The starting design is a nanobody modelled against the PrpR N-terminal domain-containing protein of Clostridioides difficile. All structures and binding effects here, however plausible, are computed and have not been measured.

Target: MKEILVIAPTKGTYEKSIHIVKKNKYTNIDVVFGNLKEGIPLAEKSINHGTRIIISRGGTYNMLKATYNIPIVEIKVDAYDIIKSYKEVKKFQRTIWNNWI

Starting nanobody: QVQLQESGGGLVQAGGSLRLSCAASGNTFSIIAMGWYRQAPGKEREFVAGIISPEDIKYADSVKGRFTISRDNAKNTVYLQMNSLKPEDTAVYYCAVPVTRGSTLDGYKEYWGQGTQVTVSS

This is the structural model for those sequences.
């Protein structure tokens, strides 16, 4: 399982998210389709198999953020916000490296 | 919250190998990265190797090509394979993990193991 998981709440967001990840050649990131009721089971399975950061939207985001203490990053508008969210994750990871090295 | 248990240290001759392990327990899902530091007598603690993901690994220049870090998130364990050991690698090796303070990307707390002694004789 990849370190970063996108849970897309609609089929349209899912398909756009896949396109964006492929187009930008992002590594170590998976995209799954899941609505509100599917979001918690998907997240739990993924976390148990190595996921450590989740990107999600709307009600799924709010529910995951309330349930888990791992980083949950929001897609606020549409699938193109994955680019911003992914950059935010990478910026945080660089902060860890800067403090370590 | 997070407990770290290091193992695998010991005495080896120069040119030898050791494998260090650090197993994490407690709130392990909030562990973002895992790494190794070392401290030789009379010196400050220094970074050795760190891993965020299989694609995001860094080493101190002094150990590149000799040491390999790996991580098993399912087991919450980080490993350090140390090959071609030199007397200057002699130190106490510490496992360190940054743990997020919550579900946001706005900070972390670092937890440390008690250390394991590595001694490389010439």
């Amino acid at each position: 399982m990849k370190e970063i998981l996108v849970i897309a709440p609609t089929k349209g967001t899912y398909e756009k998210s896949i396109h964006i990840v492929k187009k930008n050649k992002y590594t170590n990131i998976d995209v799954v389709f899941g609505n509100l009721k599917e979001g918690i089971p998907l997240a739990e399975k993924s976390i148990n198999h190595g996921t450590r950061i989740i990107i999600s939207r709307g009600g799924t985001y709010n529910m995951l953020k309330a349930t888990y203490n791992i980083p949950i990053v929001e897609i606020k508008v549409d699938a193109y916000d994955i680019i911003k969210s992914y950059k935010e994750v990478k910026k945080f990871q660089r902060t860890i490296w800067n403090n370590w090295i | 919250q997070v407990q770290l248990q290091e193992s695998g240290g010991g005495l080896v001759q120069a040119g030898g190998s050791l494998r260090l392990s650090c197993a994490a327990s407690g709130n392990t899902f909030s562990i973002i990265a895992m790494g190794w530091y070392r401290q030789a007598p009379g010196k400050e603690r220094e970074f050795v190797a760190g891993i965020i993901s299989p694609e995001d690994i860094k080493y101190a220049d002094s150990v590149k090509g000799r040491f390999t870090i790996s991580r098993d998130n399912a087991k919450n364990t980080v490993y350090l394979q140390m090959n071609s050991l030199k007397p200057e690698d002699t130190a106490v090796y510490y496992c360190a993990v940054p743990v997020t303070r919550g579900s946001t990307l706005d900070g972390y707390k670092e937890y440390w193991g008690q250390g394991t002694q590595v001694t490389v004789s010439s």

Numbering is sequential along each chain, not by antibody convention. The nanobody's framework residues Y37 and F47, with CDR2 and CDR3, gather around a target helix bearing F92, I96, W97 and W100. CDR3 also pairs its backbone with the target strand at I72, while CDR1 reaches target I47 and N69. All mutations are in the nanobody, and each mutant is compared with the current lead, initially this design.

What does P98A do in CDR3? The mutant ranks higher and becomes the current lead. Alanine lies against target I96 and W100 just as proline does, and nanobody I32 gains contact with target I53. A smaller, less constrained residue may let the loop settle better.

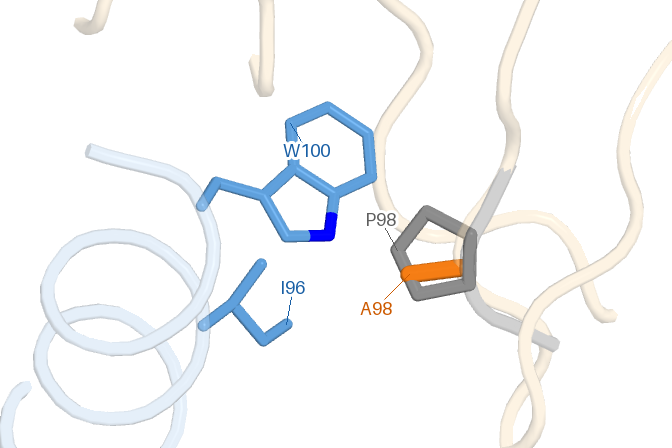
P98A beside target I96 and W100, with the old side chain gray, the new one orange and target residues blue. In every panel, a dashed line is a polar contact in that particular model; a bond that most other predictions lack is treated as absent in the text.

How does K58R + S103G fare? It scores far below the current lead, with no reliable pose. In the lead, K58 in CDR2 rests on target W97 and I101, and S103 in CDR3 hydrogen-bonds to target K65 and the backbone of I72. Arginine's broader tip may fit poorly, or glycine may loosen the loop.

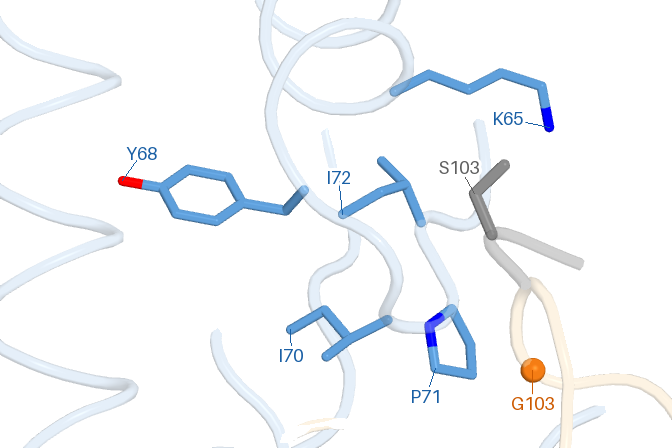
S103G laid onto the lead's pose, near target K65, Y68 and I70 to I72.

What happens with D56L + S103R? The mutant ranks lower and cannot be placed with confidence. Leucine cannot make the hydrogen bond from D56 in CDR2 to target W97, and arginine brings a positive charge toward target K65. Either could be responsible.

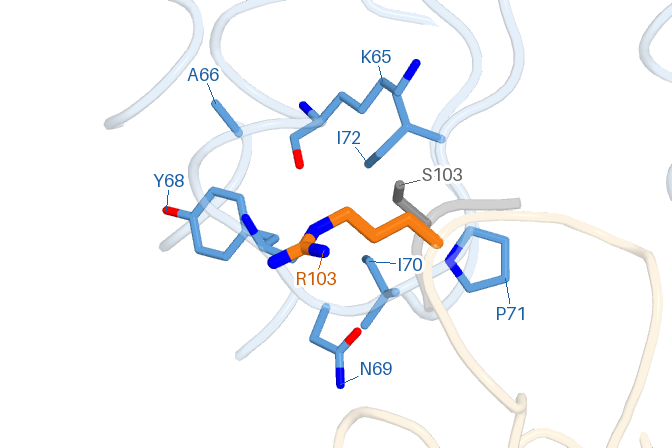
S103R with target K65, A66 and Y68 to I72.

Does G107S matter in CDR3? It is predicted to be neutral and is not kept. Serine, like glycine, only grazes target F92. Elsewhere, nanobody F29 and E110 gain contacts with target N48 and N99 respectively, while nanobody L105 loses target E88.

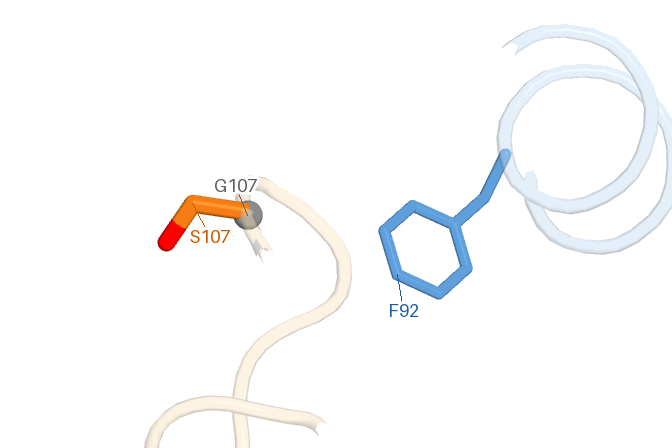
G107S next to target F92.

What comes of N27A + G35T in CDR1? The ranking is essentially unchanged, and the lead stays. Position 27 gives up a faint contact with target N69. Threonine at 35 presses on target W100, which glycine hardly reaches, but nanobody F47 loses that same ring, so the gain may be merely an exchange.

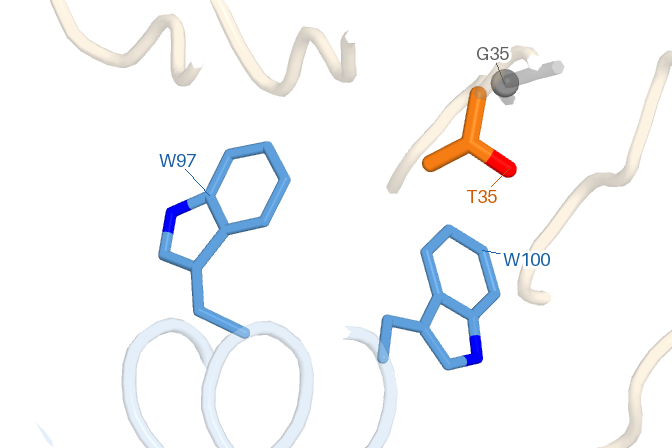
G35T with target W97 and W100.

What is the effect of A98Q + G107D in CDR3? The modelled interface deteriorates sharply, leaving no dependable pose. Glutamine puts a long polar side chain where alanine meets target I96 and W100, and aspartate puts a charge near target F92. Both seem ill suited to this nonpolar face.

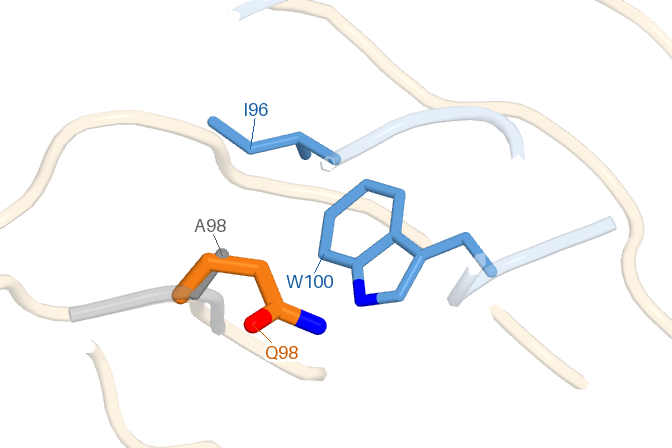
A98Q beside target I96 and W100.

And A98I + T100L, also in CDR3? This mutant ranks far lower, without a convincing pose. In the lead, A98 sits against target I96 and W100, and T100 against target P71 and F92. Both replacements are hydrophobic but larger, so crowding at one or both sites is plausible.

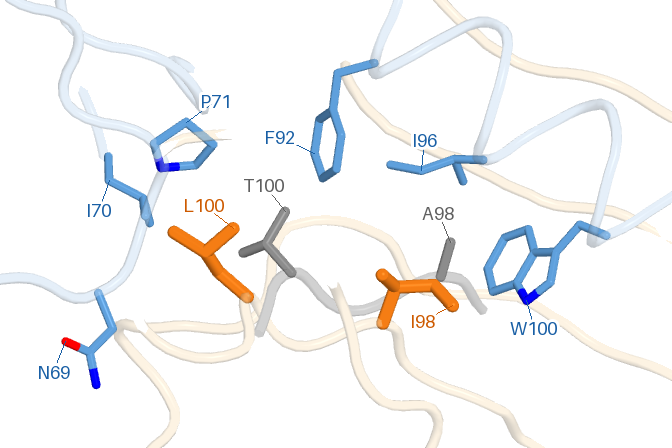
A98I and T100L among target N69 to P71, F92, I96 and W100.

Where does F29S + D56E rank? It scores above the current lead and replaces it. Serine in CDR1 gives up phenylalanine's packing on target I47 and only brushes that region. Glutamate, one carbon longer than aspartate, keeps the hydrogen bond to target W97, adds contact with Q93 and forms a salt bridge to K90. That reach is a likely benefit, though the two mutations are not separated.

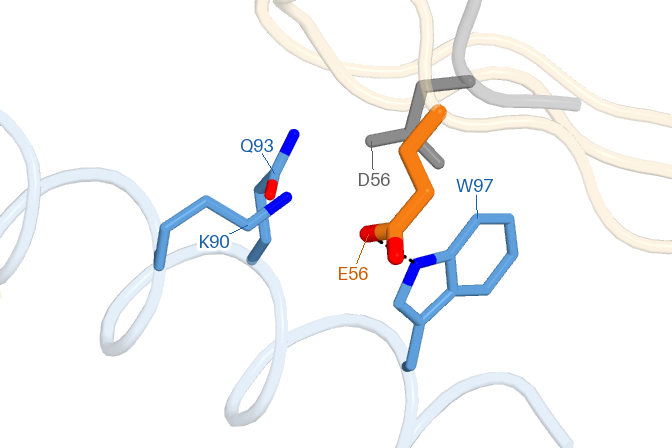
D56E with target K90, Q93 and W97.

What does S53L do in CDR2? It is predicted to be strongly deleterious, and no trustworthy pose emerges. In the lead, S53 hydrogen-bonds to target E3 and, through its backbone, to target Q93. Leucine removes the hydroxyl and probably needs more room than the site offers.

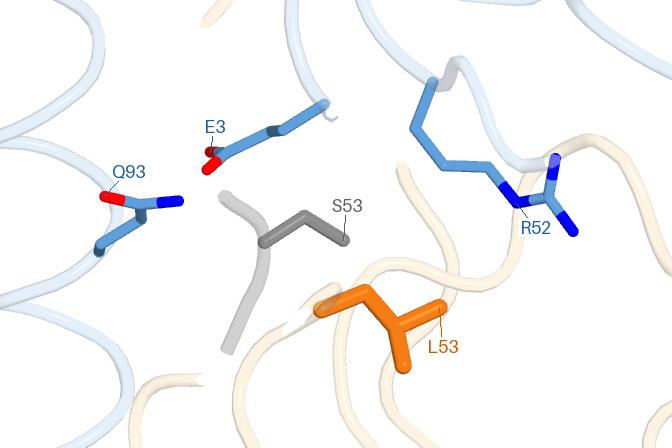
S53L near target E3, R52 and Q93.

How does E56M + G102S compare? It scores below the current lead. Methionine lies along target Q93, R94 and W97 but loses the K90 salt bridge and the W97 hydrogen bond, and nanobody Y37 and F47 each lose packing on a target tryptophan. Position 102 in CDR3 skims target N69 to P71 either way, so the lost polar bonds are the likelier cause.

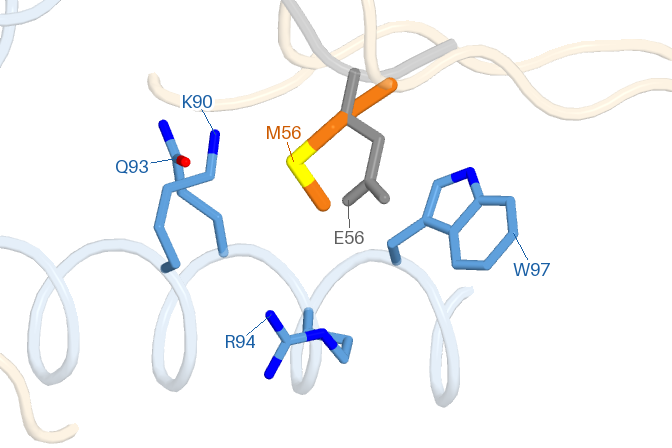
E56M with target K90, Q93, R94 and W97.

What about E56D + S103N? The two designs rank about level, and the lead is retained. Aspartate still bonds to target W97 but loses K90 and Q93. Asparagine keeps the backbone pairing with target I72 and adds hydrogen bonds to K65 and the backbone of Y68. A loss at 56 may cancel a gain at 103.

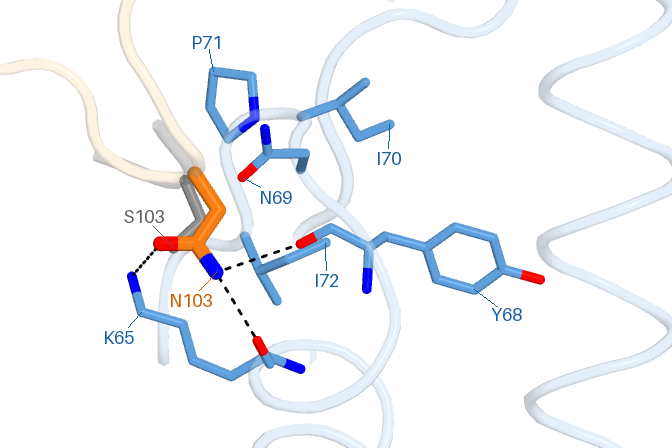
S103N with target K65 and Y68 to I72.

What follows from S29D + I32F in CDR1? The mutant falls far below the current lead, with its pose unresolved. The lead's I32 fits against target I53 and F92, where a phenyl ring may be too bulky. Aspartate at 29 adds a charge near target I47, R52 and I70, and its share of the effect is unknown.

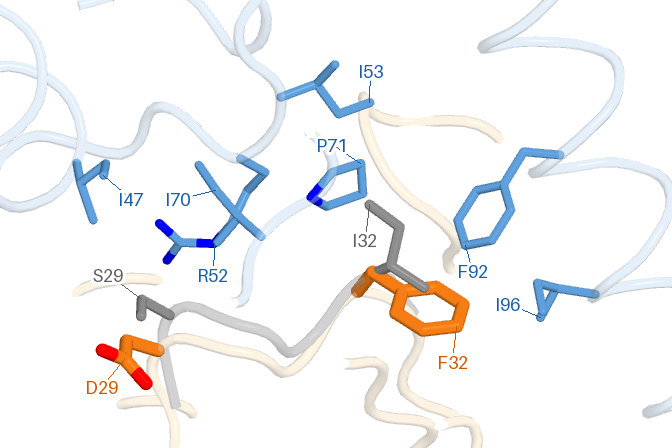
S29D and I32F among target I47, R52, I53, I70, P71, F92 and I96.

How does E55I + K58F in CDR2 turn out? It ranks far lower and finds no settled pose. The lead's E55 makes a backbone hydrogen bond to target E3, despite their like charges, and K58 lies on target W97 and I101. Any relief of repulsion is apparently outweighed, perhaps because a branched side chain or a rigid ring fits badly.

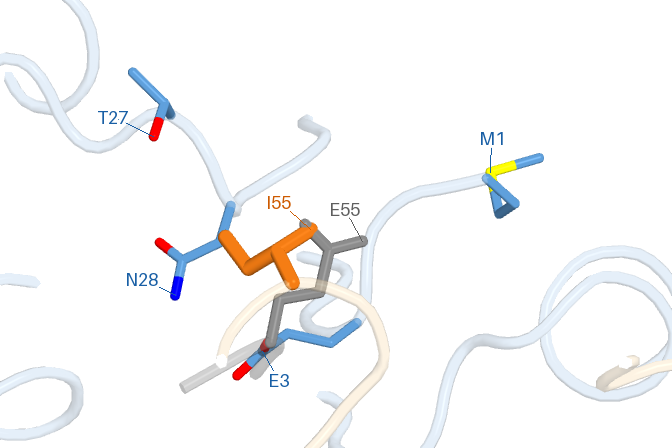
E55I near target M1, E3, T27 and N28.

What does S53V + S103N bring? The modelled interface improves, and this mutant becomes the current lead. Valine trades the hydrogen bond to target E3 for packing on target E3, R52 and I53, keeping the backbone bond to Q93. Its tolerance suggests that leucine's problem at 53 is size or shape. Asparagine again bonds to target K65 and Y68, now with E56 in place, which fits a benefit at 103 without isolating it.

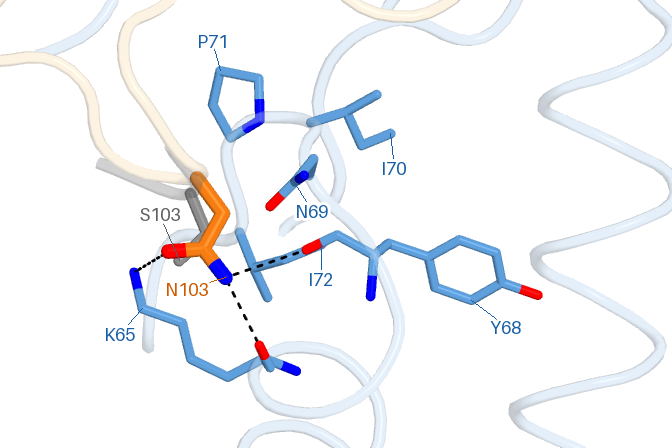
S103N alongside target K65 and Y68 to I72.

What happens with V97I + Y108F in CDR3? The mutant scores far below the current lead. Position 97 has only marginal contact with target W100 before and after. Phenylalanine still packs on target F92 and I96 but lacks tyrosine's hydrogen bond to N99, and nanobody S30, I52 and E55 lose contacts too. The hydroxyl may help hold the pose, or the larger isoleucine may displace the loop.

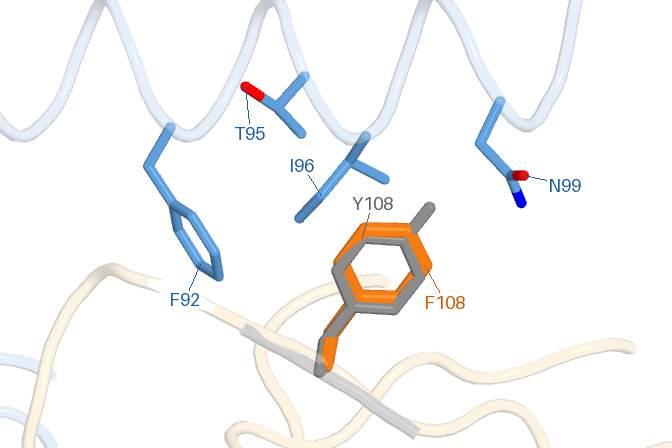
Y108F against target F92, T95, I96 and N99.

How does V53S + E110D fare? It ranks higher and is carried forward as the current lead. Serine regains its hydrogen bond to target E3, so valine is evidently dispensable. In CDR3, the shorter aspartate bonds to both target N99 and W100, where the previous lead's glutamate reaches only W100. Nanobody E56 also recovers its salt bridge to target K90. The aspartate plausibly helps, but the reversion may contribute.

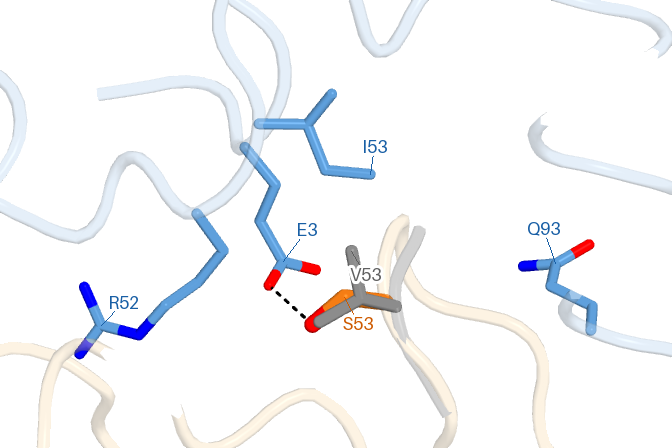
V53S with target E3, R52, I53 and Q93.

What does D110G do? It is predicted to be strongly deleterious, and the lead stands. Glycine loses the hydrogen bonds to target N99 and W100, and nanobody I52 and S53 lose their backbone bonds to target Q93. This single mutation suggests that the side chain at 110 steadies the interface well beyond its own site.

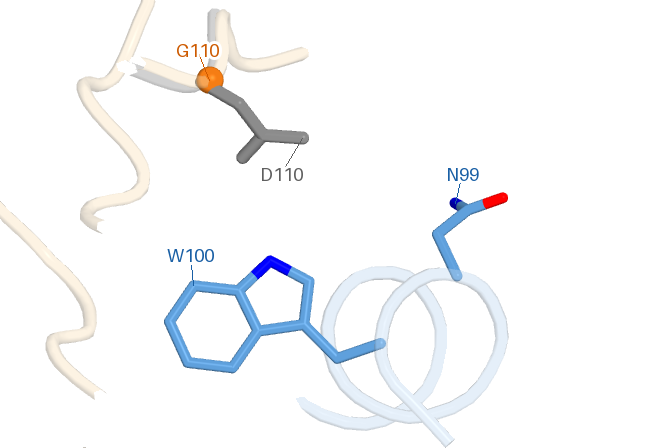
D110G beside target N99 and W100.

The best design overall carries F29S + D56E + P98A + S103N + E110D. It ranks far higher than the start, and its interface is predicted with confidence.

Final nanobody: QVQLQESGGGLVQAGGSLRLSCAASGNTSSIIAMGWYRQAPGKEREFVAGIISPEEIKYADSVKGRFTISRDNAKNTVYLQMNSLKPEDTAVYYCAVAVTRGNTLDGYKDYWGQGTQVTVSS

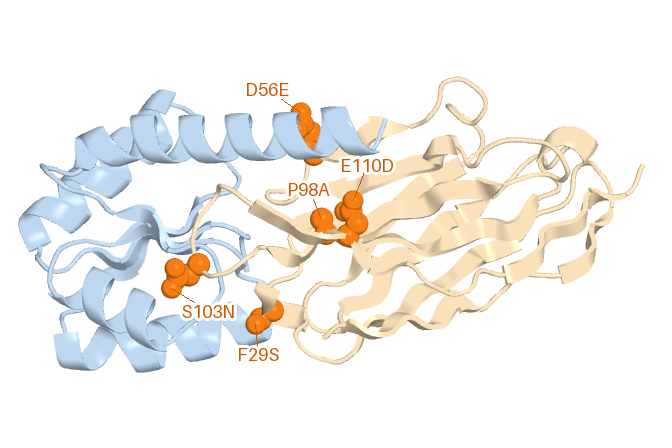
The final complex, with the target pale blue, the nanobody pale orange and side chains that differ from the start as orange spheres.

The predictions favor a binder that covers target F92, I96, W97 and W100 with closely fitted side chains. Nanobody Y37, F47, I52, K58, L105 and Y108 supply much of that cover, along with I32, T100 and a small alanine at 98. Around this core they favor polar groups of suitable length: glutamate at 56 for target K90 and W97, aspartate at 110 for target N99 and W100, and asparagine at 103 for target K65 and Y68, with backbone pairing to I72 preserved. Position 53 suits a compact serine or valine, and position 29 does not need a ring.

The clearest things to avoid are leucine at 53 and glycine at 110. On the less certain evidence of paired mutations, the predictions also disfavor extra bulk at 32, 97, 98 or 100, a hydrophobic residue at 55 or 56, replacing K58, glycine or arginine at 103, aspartate at 29 or 107, and removing the hydroxyl of Y108.